The target was a Sel1 repeat family protein from an unclassified Pseudomonas: MKASAENGYPLAMMGLAAIMIEKNDLASFRNWNEKAADSSYVEGVFGYASYIGEENSKYGFAFDPIKSYALLSNLLELNGGGNVVRDVNDTLPDIEKNMSKEHIEKAKELAKAWKANHPPLSFFPDKLGY

The starting design was an 88-residue minibinder: PTPAELRAALEFLYLAVMARKLFQEFLVHRGLGYLERKKQELKADPNGSQEQVDEVEREMAELARYGRDFEVRINAVIEAVERAIAAV

In silico complex, binder last:
């Protein structure tokens, strides 16, 4: 199971993250979720961005509302994103309440930089890991 | 397939099912949170009606029922996959 995730298959990364929650190993959960997000897997990005946007995250993510805003903003560009896009539209105003206009502009620049340095966002993993 | 190949395929399926569980449970949780906020806004709105509140409450009940039904089904799949792995 771990080998598929280490070979860069985002679906396997999220599967390991889910297993780590069941084992109450939150550090490993955070690590695998972050790796899936770095692979531009939409489900990984959505989870990670949501968790770092919460003060006192129950999963122990450090609060980073600038990065949260940036990554959630990128998700709004998805076609057919359904419940993810709805959730982001509902939560961005709440995130903005904790941000100055300067921090929002930093988040917009980070969103651009993220897209330039990561694969295109994918709602469906292209490979099964075998 | 060899027993080792079968085990590897089943273990990947297990990862896929666990990933699906995590994502769907998170979406349901967030959707219920949104509906709760919408309900409170309607209750505080001087132009809001009990009919609007009742509709949101019906939507919350439906989503909660969907979440419970999904949890039963996905856990049954997880258990079946676990049994299949153990049999290899």
């Amino acid at each position: 199971m771990k080998a598929s995730a280490e070979n860069g298959y985002p679906l396997a990364m999220m599967g390991l993250a889910a297993i780590m929650i069941e084992k109450n190993d939150l550090a490993s959960f955070r690590n695998w979720n972050e790796k899936a997000a770095d692979s531009s897997y939409v489900e990984g990005v959505f989870g990670y961005a949501s968790y770092i946007g919460e003060e006192n995250s129950k999963y122990g993510f450090a609060f980073d509302p600038i990065k949260s805003y940036a990554l959630l903003s990128n998700l709004l560009e998805l076609n057919g994103g359904g419940n993810v896009v709805r959730d982001v539209n509902d939560t961005l105003p709440d995130i903005e309440k904790n941000m100055s206009k300067e921090h929002i502009e930093k988040a917009k620049e980070l969103a651009k930089a993220w897209k330039a340095n990561h694969p295109p966002l994918s709602f469906f993993p292209d490979k099964l890991g075998y | 397939p060899t027993p080792a190949e079968l085990r590897a395929a089943l273990e990947f399926l297990y990862l896929a099912v666990m990933a699906r569980k995590l994502f769907q449970e998170f979406l349901v949780h967030r959707g219920l949170g949104y509906l709760e906020r919408k309900k409170q806004e309607l209750k505080a709105d001087p132009n809001g009606s009990q009919e609007q509140v009742d509709e949101v409450e019906r939507e919350m009940a439906e989503l909660a029922r969907y979440g419970r039904d999904f949890e039963v089904r996905i856990n049954a799949v997880i258990e079946a996959v676990e049994r299949a792995i153990a049999a290899v």

The site was a largely helical surface, met by the binder's first helix. Binder Phe12, Tyr14, Leu15, Met18 and Ala19 covered a mostly nonpolar patch between target Met1 and Ile19, while Phe23, Phe26 and Leu27 lay around target Phe46 and Val84. Binder Arg20, Lys21 and Arg30 paired with the acidic residues bordering these patches. All structures and outcomes here came from computational prediction, and no binding was measured.

The first variant combined Phe26 to Leu with Glu41 to Arg, and it ranked far below the starting design, which remained the reference (the best design so far). Phe26 had rested against target Phe46, Ser50 and Tyr51, whereas Glu41 had no consistent partner. The variant could not be placed reliably, and neither mutation could be blamed alone.

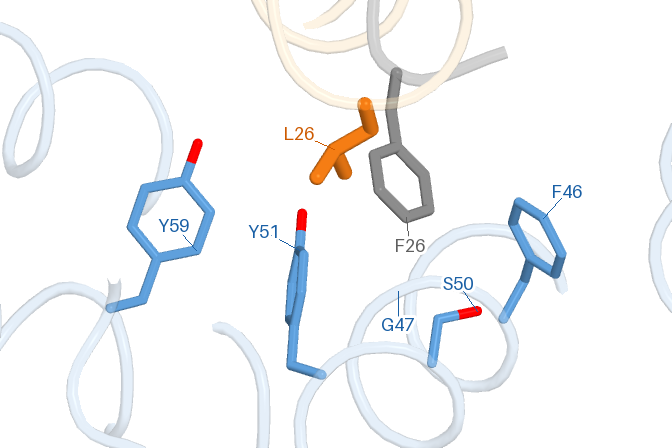
Phe26 to Leu overlaid on the reference pose, with the old side chain gray, the new one orange and target residues, including Phe46, Ser50 and Tyr51, blue. Throughout, dashed lines are the polar contacts of just the one model drawn; only those that persist from model to model count as bonds in the text.

With Tyr14 to Pro and Arg30 to Glu, predicted affinity decreased sharply. Tyr14 had covered target Met1 and Ile19, and Arg30 had formed salt bridges with target Glu54 and Asp87. No dependable pose emerged, perhaps because proline disrupted the helix or glutamate repelled those acids.

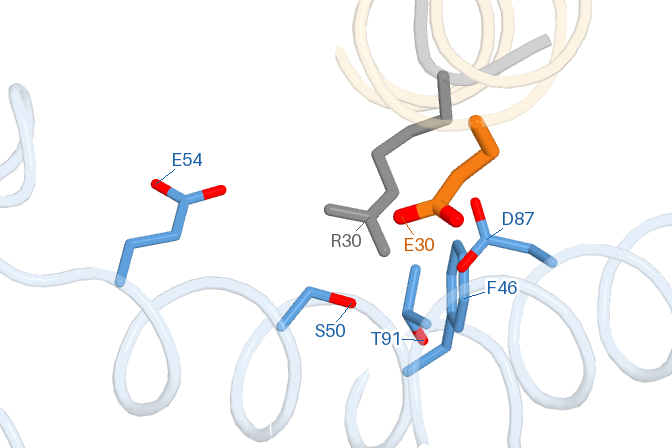
Arg30 to Glu overlaid on the reference pose, near target Glu54 and Asp87.

Glu36 to Gln ranked far lower. Glu36 had made no lasting contact, but the glutamine hydrogen-bonded to target Tyr9 with the binder in a different pose. The contacts did not explain why so mild a mutation moved it.

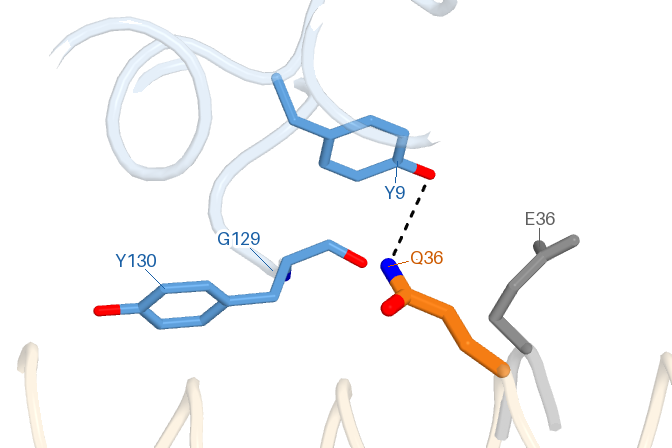
Glu36 to Gln near target Tyr9, with the old binder overlaid on the new pose.

Mutating Arg20 to Trp and Arg30 to Phe greatly decreased predicted affinity and left the pose uncertain. Aromatic rings could not replace the salt bridges from Arg20 to target Glu43 and from Arg30 to target Glu54 and Asp87, a plausible reason for the drop.

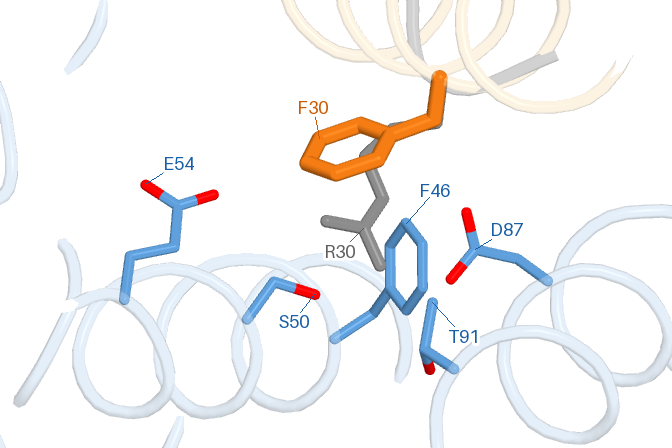
Arg30 to Phe overlaid on the reference pose, near target Phe46, Glu54 and Asp87.

A variant carrying Ala19 to Val and Phe23 to Lys ranked lower. Valine kept alanine's contact with target Met14. Where Phe23 had touched target Glu43 and Val84, lysine lay against Glu43 and Phe46 and formed salt bridges with Glu43 and Asp87. These apparently did not offset the missing ring or the shifted packing elsewhere, including the loss of binder Glu11's contact with target Met1.

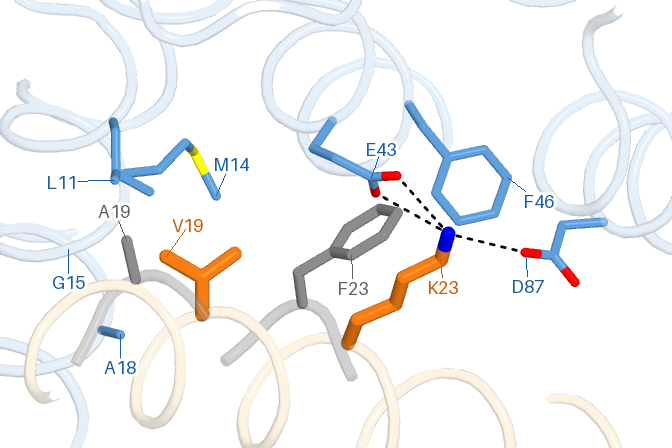
Ala19 to Val and Phe23 to Lys, with target Met14, Glu43, Phe46 and Asp87.

Phe12 to Leu brought a large decrease in predicted affinity. The ring had sat among target Ser4, Leu11 and Leu128, and without it the binder had no clear placement. Leucine may have been too small to span that space.

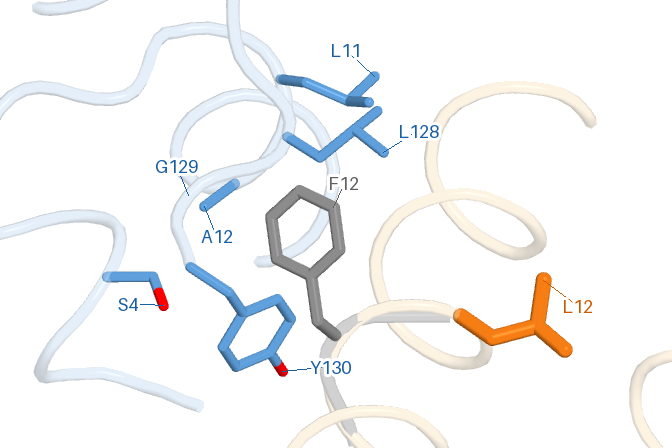
Phe12 to Leu overlaid on the reference pose, among target Ser4, Leu11 and Leu128.

Changing Leu15 to Val lowered the ranking. Valine still touched target Met1, Ala12 and Gly15 but no longer reached Leu16. Although binder Arg30 gained a hydrogen bond to target Ser50, leucine's extra length seemed to matter more.

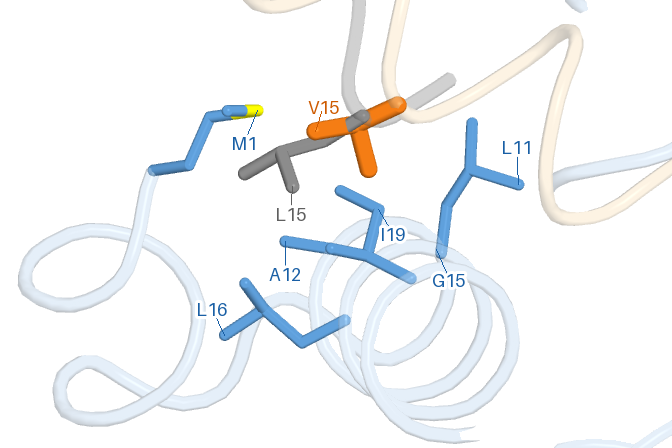
Leu15 to Val, with target Met1, Ala12, Gly15 and Leu16.

Ala16 to Phe left predicted affinity essentially unchanged, and the reference was kept. Both side chains touched only target Leu11, suggesting room for bulk but little reward for it. Binder Arg30 again picked up a hydrogen bond to target Ser50.

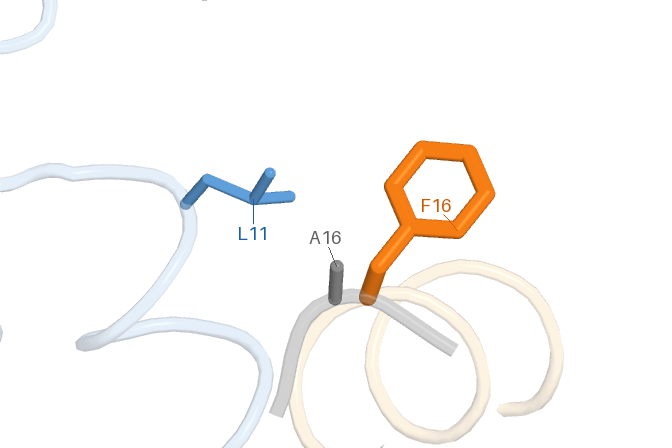
Ala16 to Phe beside target Leu11.

Ala8 to Asp together with Leu27 to Asp ranked much lower and gave no reliable pose. Ala8 had lacked a regular partner, while Leu27 had leaned on target Phe46 and Asn83. A carboxylate beside that ring was the likelier problem, though the pair was not separated.

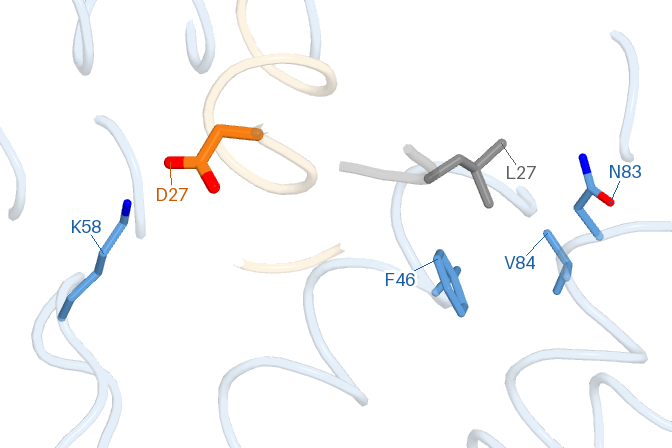
Leu27 to Asp overlaid on the reference pose, near target Phe46 and Asn83.

After Phe23 to Gln, predicted affinity decreased steeply. The ring had lain against target Glu43 and Val84, and the polar replacement left the binder's position unresolved. As with lysine, the loss of a broad nonpolar surface was a possible cause.

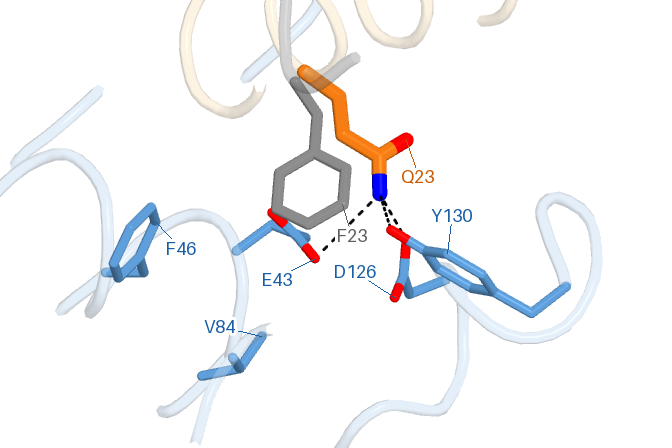
Phe23 to Gln, with target Glu43, Phe46 and Val84.

Pairing Ala8 to Phe with Phe12 to Tyr put the variant far below the reference, with no trustworthy pose. The added hydroxyl may have fitted poorly near target Leu11 and Leu128, or the new ring at binder position 8 may have got in the way.

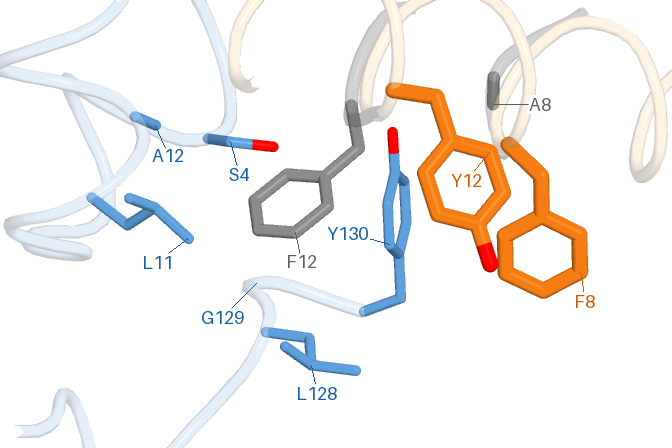
Ala8 to Phe and Phe12 to Tyr overlaid on the reference pose, near target Ser4, Leu11 and Leu128.

A variant carrying Tyr14 to Leu and Ala16 to Glu ranked higher and became the reference. Leu14 only grazed target Met1, where tyrosine had covered Met1 and Ile19, and Glu16 retained the contact with target Leu11. Binder Arg30 gained a hydrogen bond to target Ser50, while Phe12 drew away from target Leu11. These contacts did not readily explain the gain, and neither mutation could be credited alone.

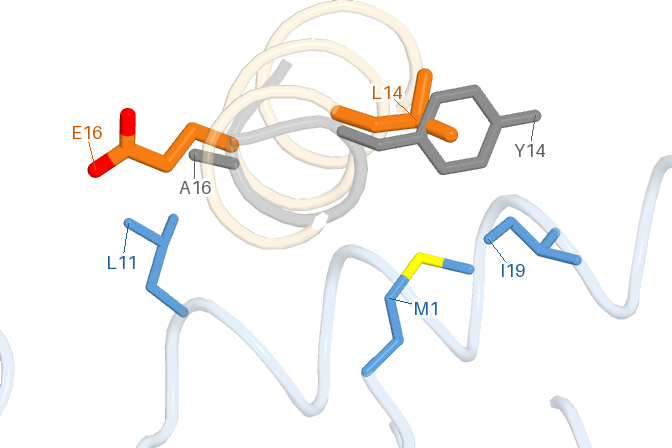
Tyr14 to Leu and Ala16 to Glu, with target Met1, Leu11 and Ile19.

On this background, Leu27 to Asn decreased predicted affinity by a wide margin. Leucine had touched target Phe46, but asparagine found no stable partner. Binder Phe23 also shifted from Phe46 toward target Met14 and Tyr41, and Arg30 lost its hydrogen bonds to target Ser50 and Thr91. A hydrophobic residue here seemed to keep its neighbours seated.

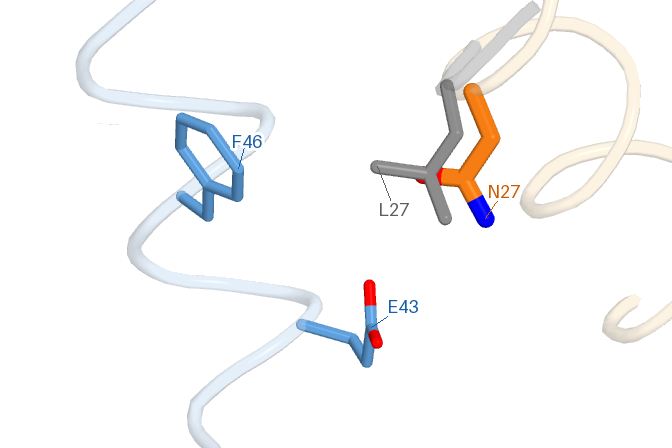
Leu27 to Asn, with target Glu43 and Phe46.

Phe12 to Trp combined with Phe23 to Leu ranked far lower, and its placement was uncertain. In the reference, Phe12 only brushed target Ser4, while Phe23 pressed against target Glu43 and Phe46. Either tryptophan's bulk or the loss of the Phe23 ring could have been responsible.

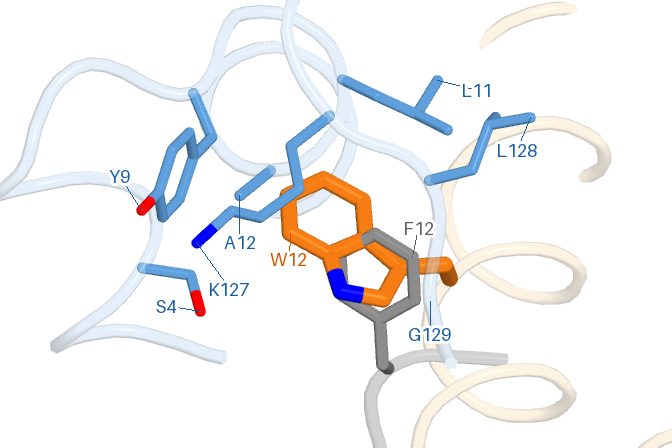
Phe12 to Trp, with target Ser4, Leu11 and Leu128.

With Phe26 to Leu alone, predicted affinity increased, and the mutation joined Leu14 and Glu16 in the reference. Leucine kept the contacts with target Phe46, Ser50 and Tyr51 and gave up Gly47. Binder Phe23 now reached target Val84, Leu27 reached target Asn83, and His29 hydrogen-bonded to target Glu54, so the smaller side chain may have let the helix settle better. This cast suspicion on Glu41 to Arg in the first variant, although the background also differed.

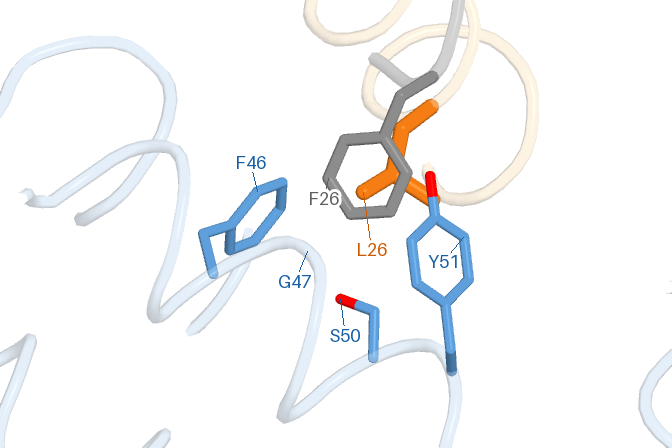
Phe26 to Leu, with target Phe46, Gly47, Ser50 and Tyr51.

Ala19 to Leu with His29 to Arg ranked much lower and yielded no convincing pose. Alanine had sat against target Met14, where leucine may have been too large. Arginine, despite its complementary charge, may also have failed to reproduce histidine's hydrogen bond to target Glu54.

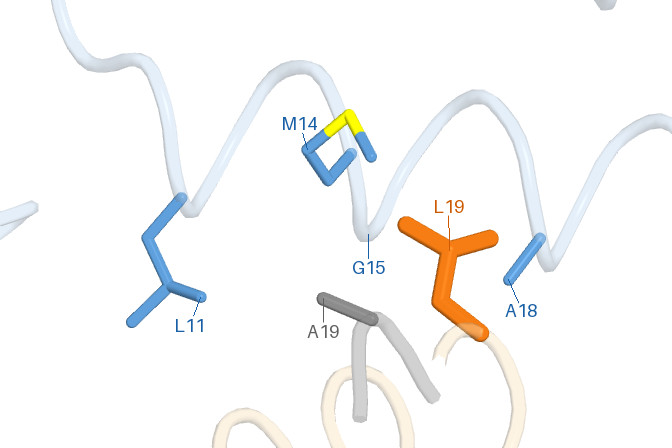
Ala19 to Leu, with target Met14, Gly15 and Ala18.

Mutating Glu16 to Gly and Phe23 to Leu strongly decreased predicted affinity, leaving the binding mode undefined. Glu16 had touched target Leu11, and Phe23 had spanned target Glu43, Phe46 and Val84. Glycine could have loosened the helix, and leucine could have underfilled the ring's place.

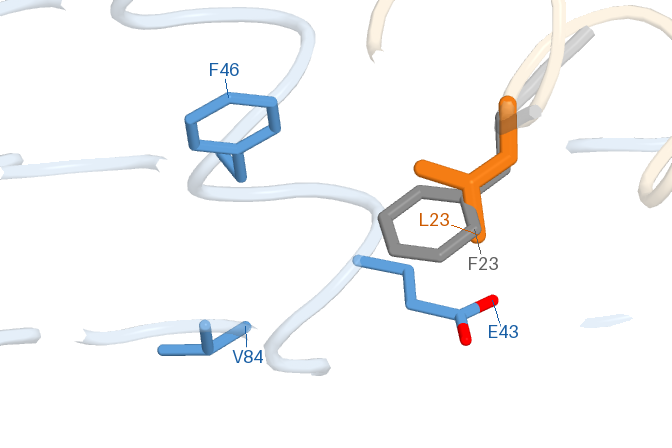
Phe23 to Leu, with target Glu43, Phe46 and Val84.

The best design overall carried Tyr14 to Leu, Ala16 to Glu and Phe26 to Leu, and ranked far above the start with a confidently predicted interface: PTPAELRAALEFLLLEVMARKLFQELLVHRGLGYLERKKQELKADPNGSQEQVDEVEREMAELARYGRDFEVRINAVIEAVERAIAAV

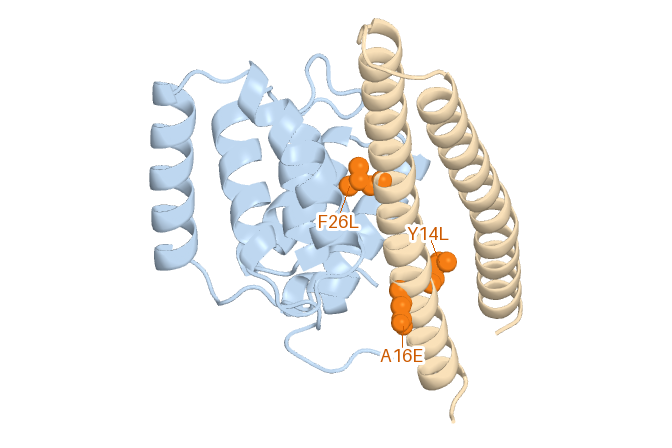
The final complex, with the target pale blue, the binder pale orange and the mutated side chains Leu14, Glu16 and Leu26 as orange spheres.

The predictions favored a helix with a hydrophobic face flanked by positive charge. On the binder, that face had a long aliphatic Leu15 reaching target Leu16, a small Ala19 against target Met14, and an aromatic Phe23 with Leu26 and Leu27 around target Phe46. Along the flanks, binder Arg20, Lys21, Arg30 and Arg37 paired with target Glu43, Glu22, Asp87 and Asp94, respectively. Binder His29 hydrogen-bonded to target Glu54, and Glu41 paired with target Lys97 despite lying near Asp94. Binder position 16 accepted quite different side chains.

The predictions disfavored polar residues at binder positions 23 and 27, a shorter side chain at 15, and glutamine at 36. They also favored keeping Phe12, even though its contacts faded. Enlarging Ala19, removing the charge of Arg20 or Arg30, and putting proline or glycine in the helix all looked risky, but that evidence came only from paired mutations.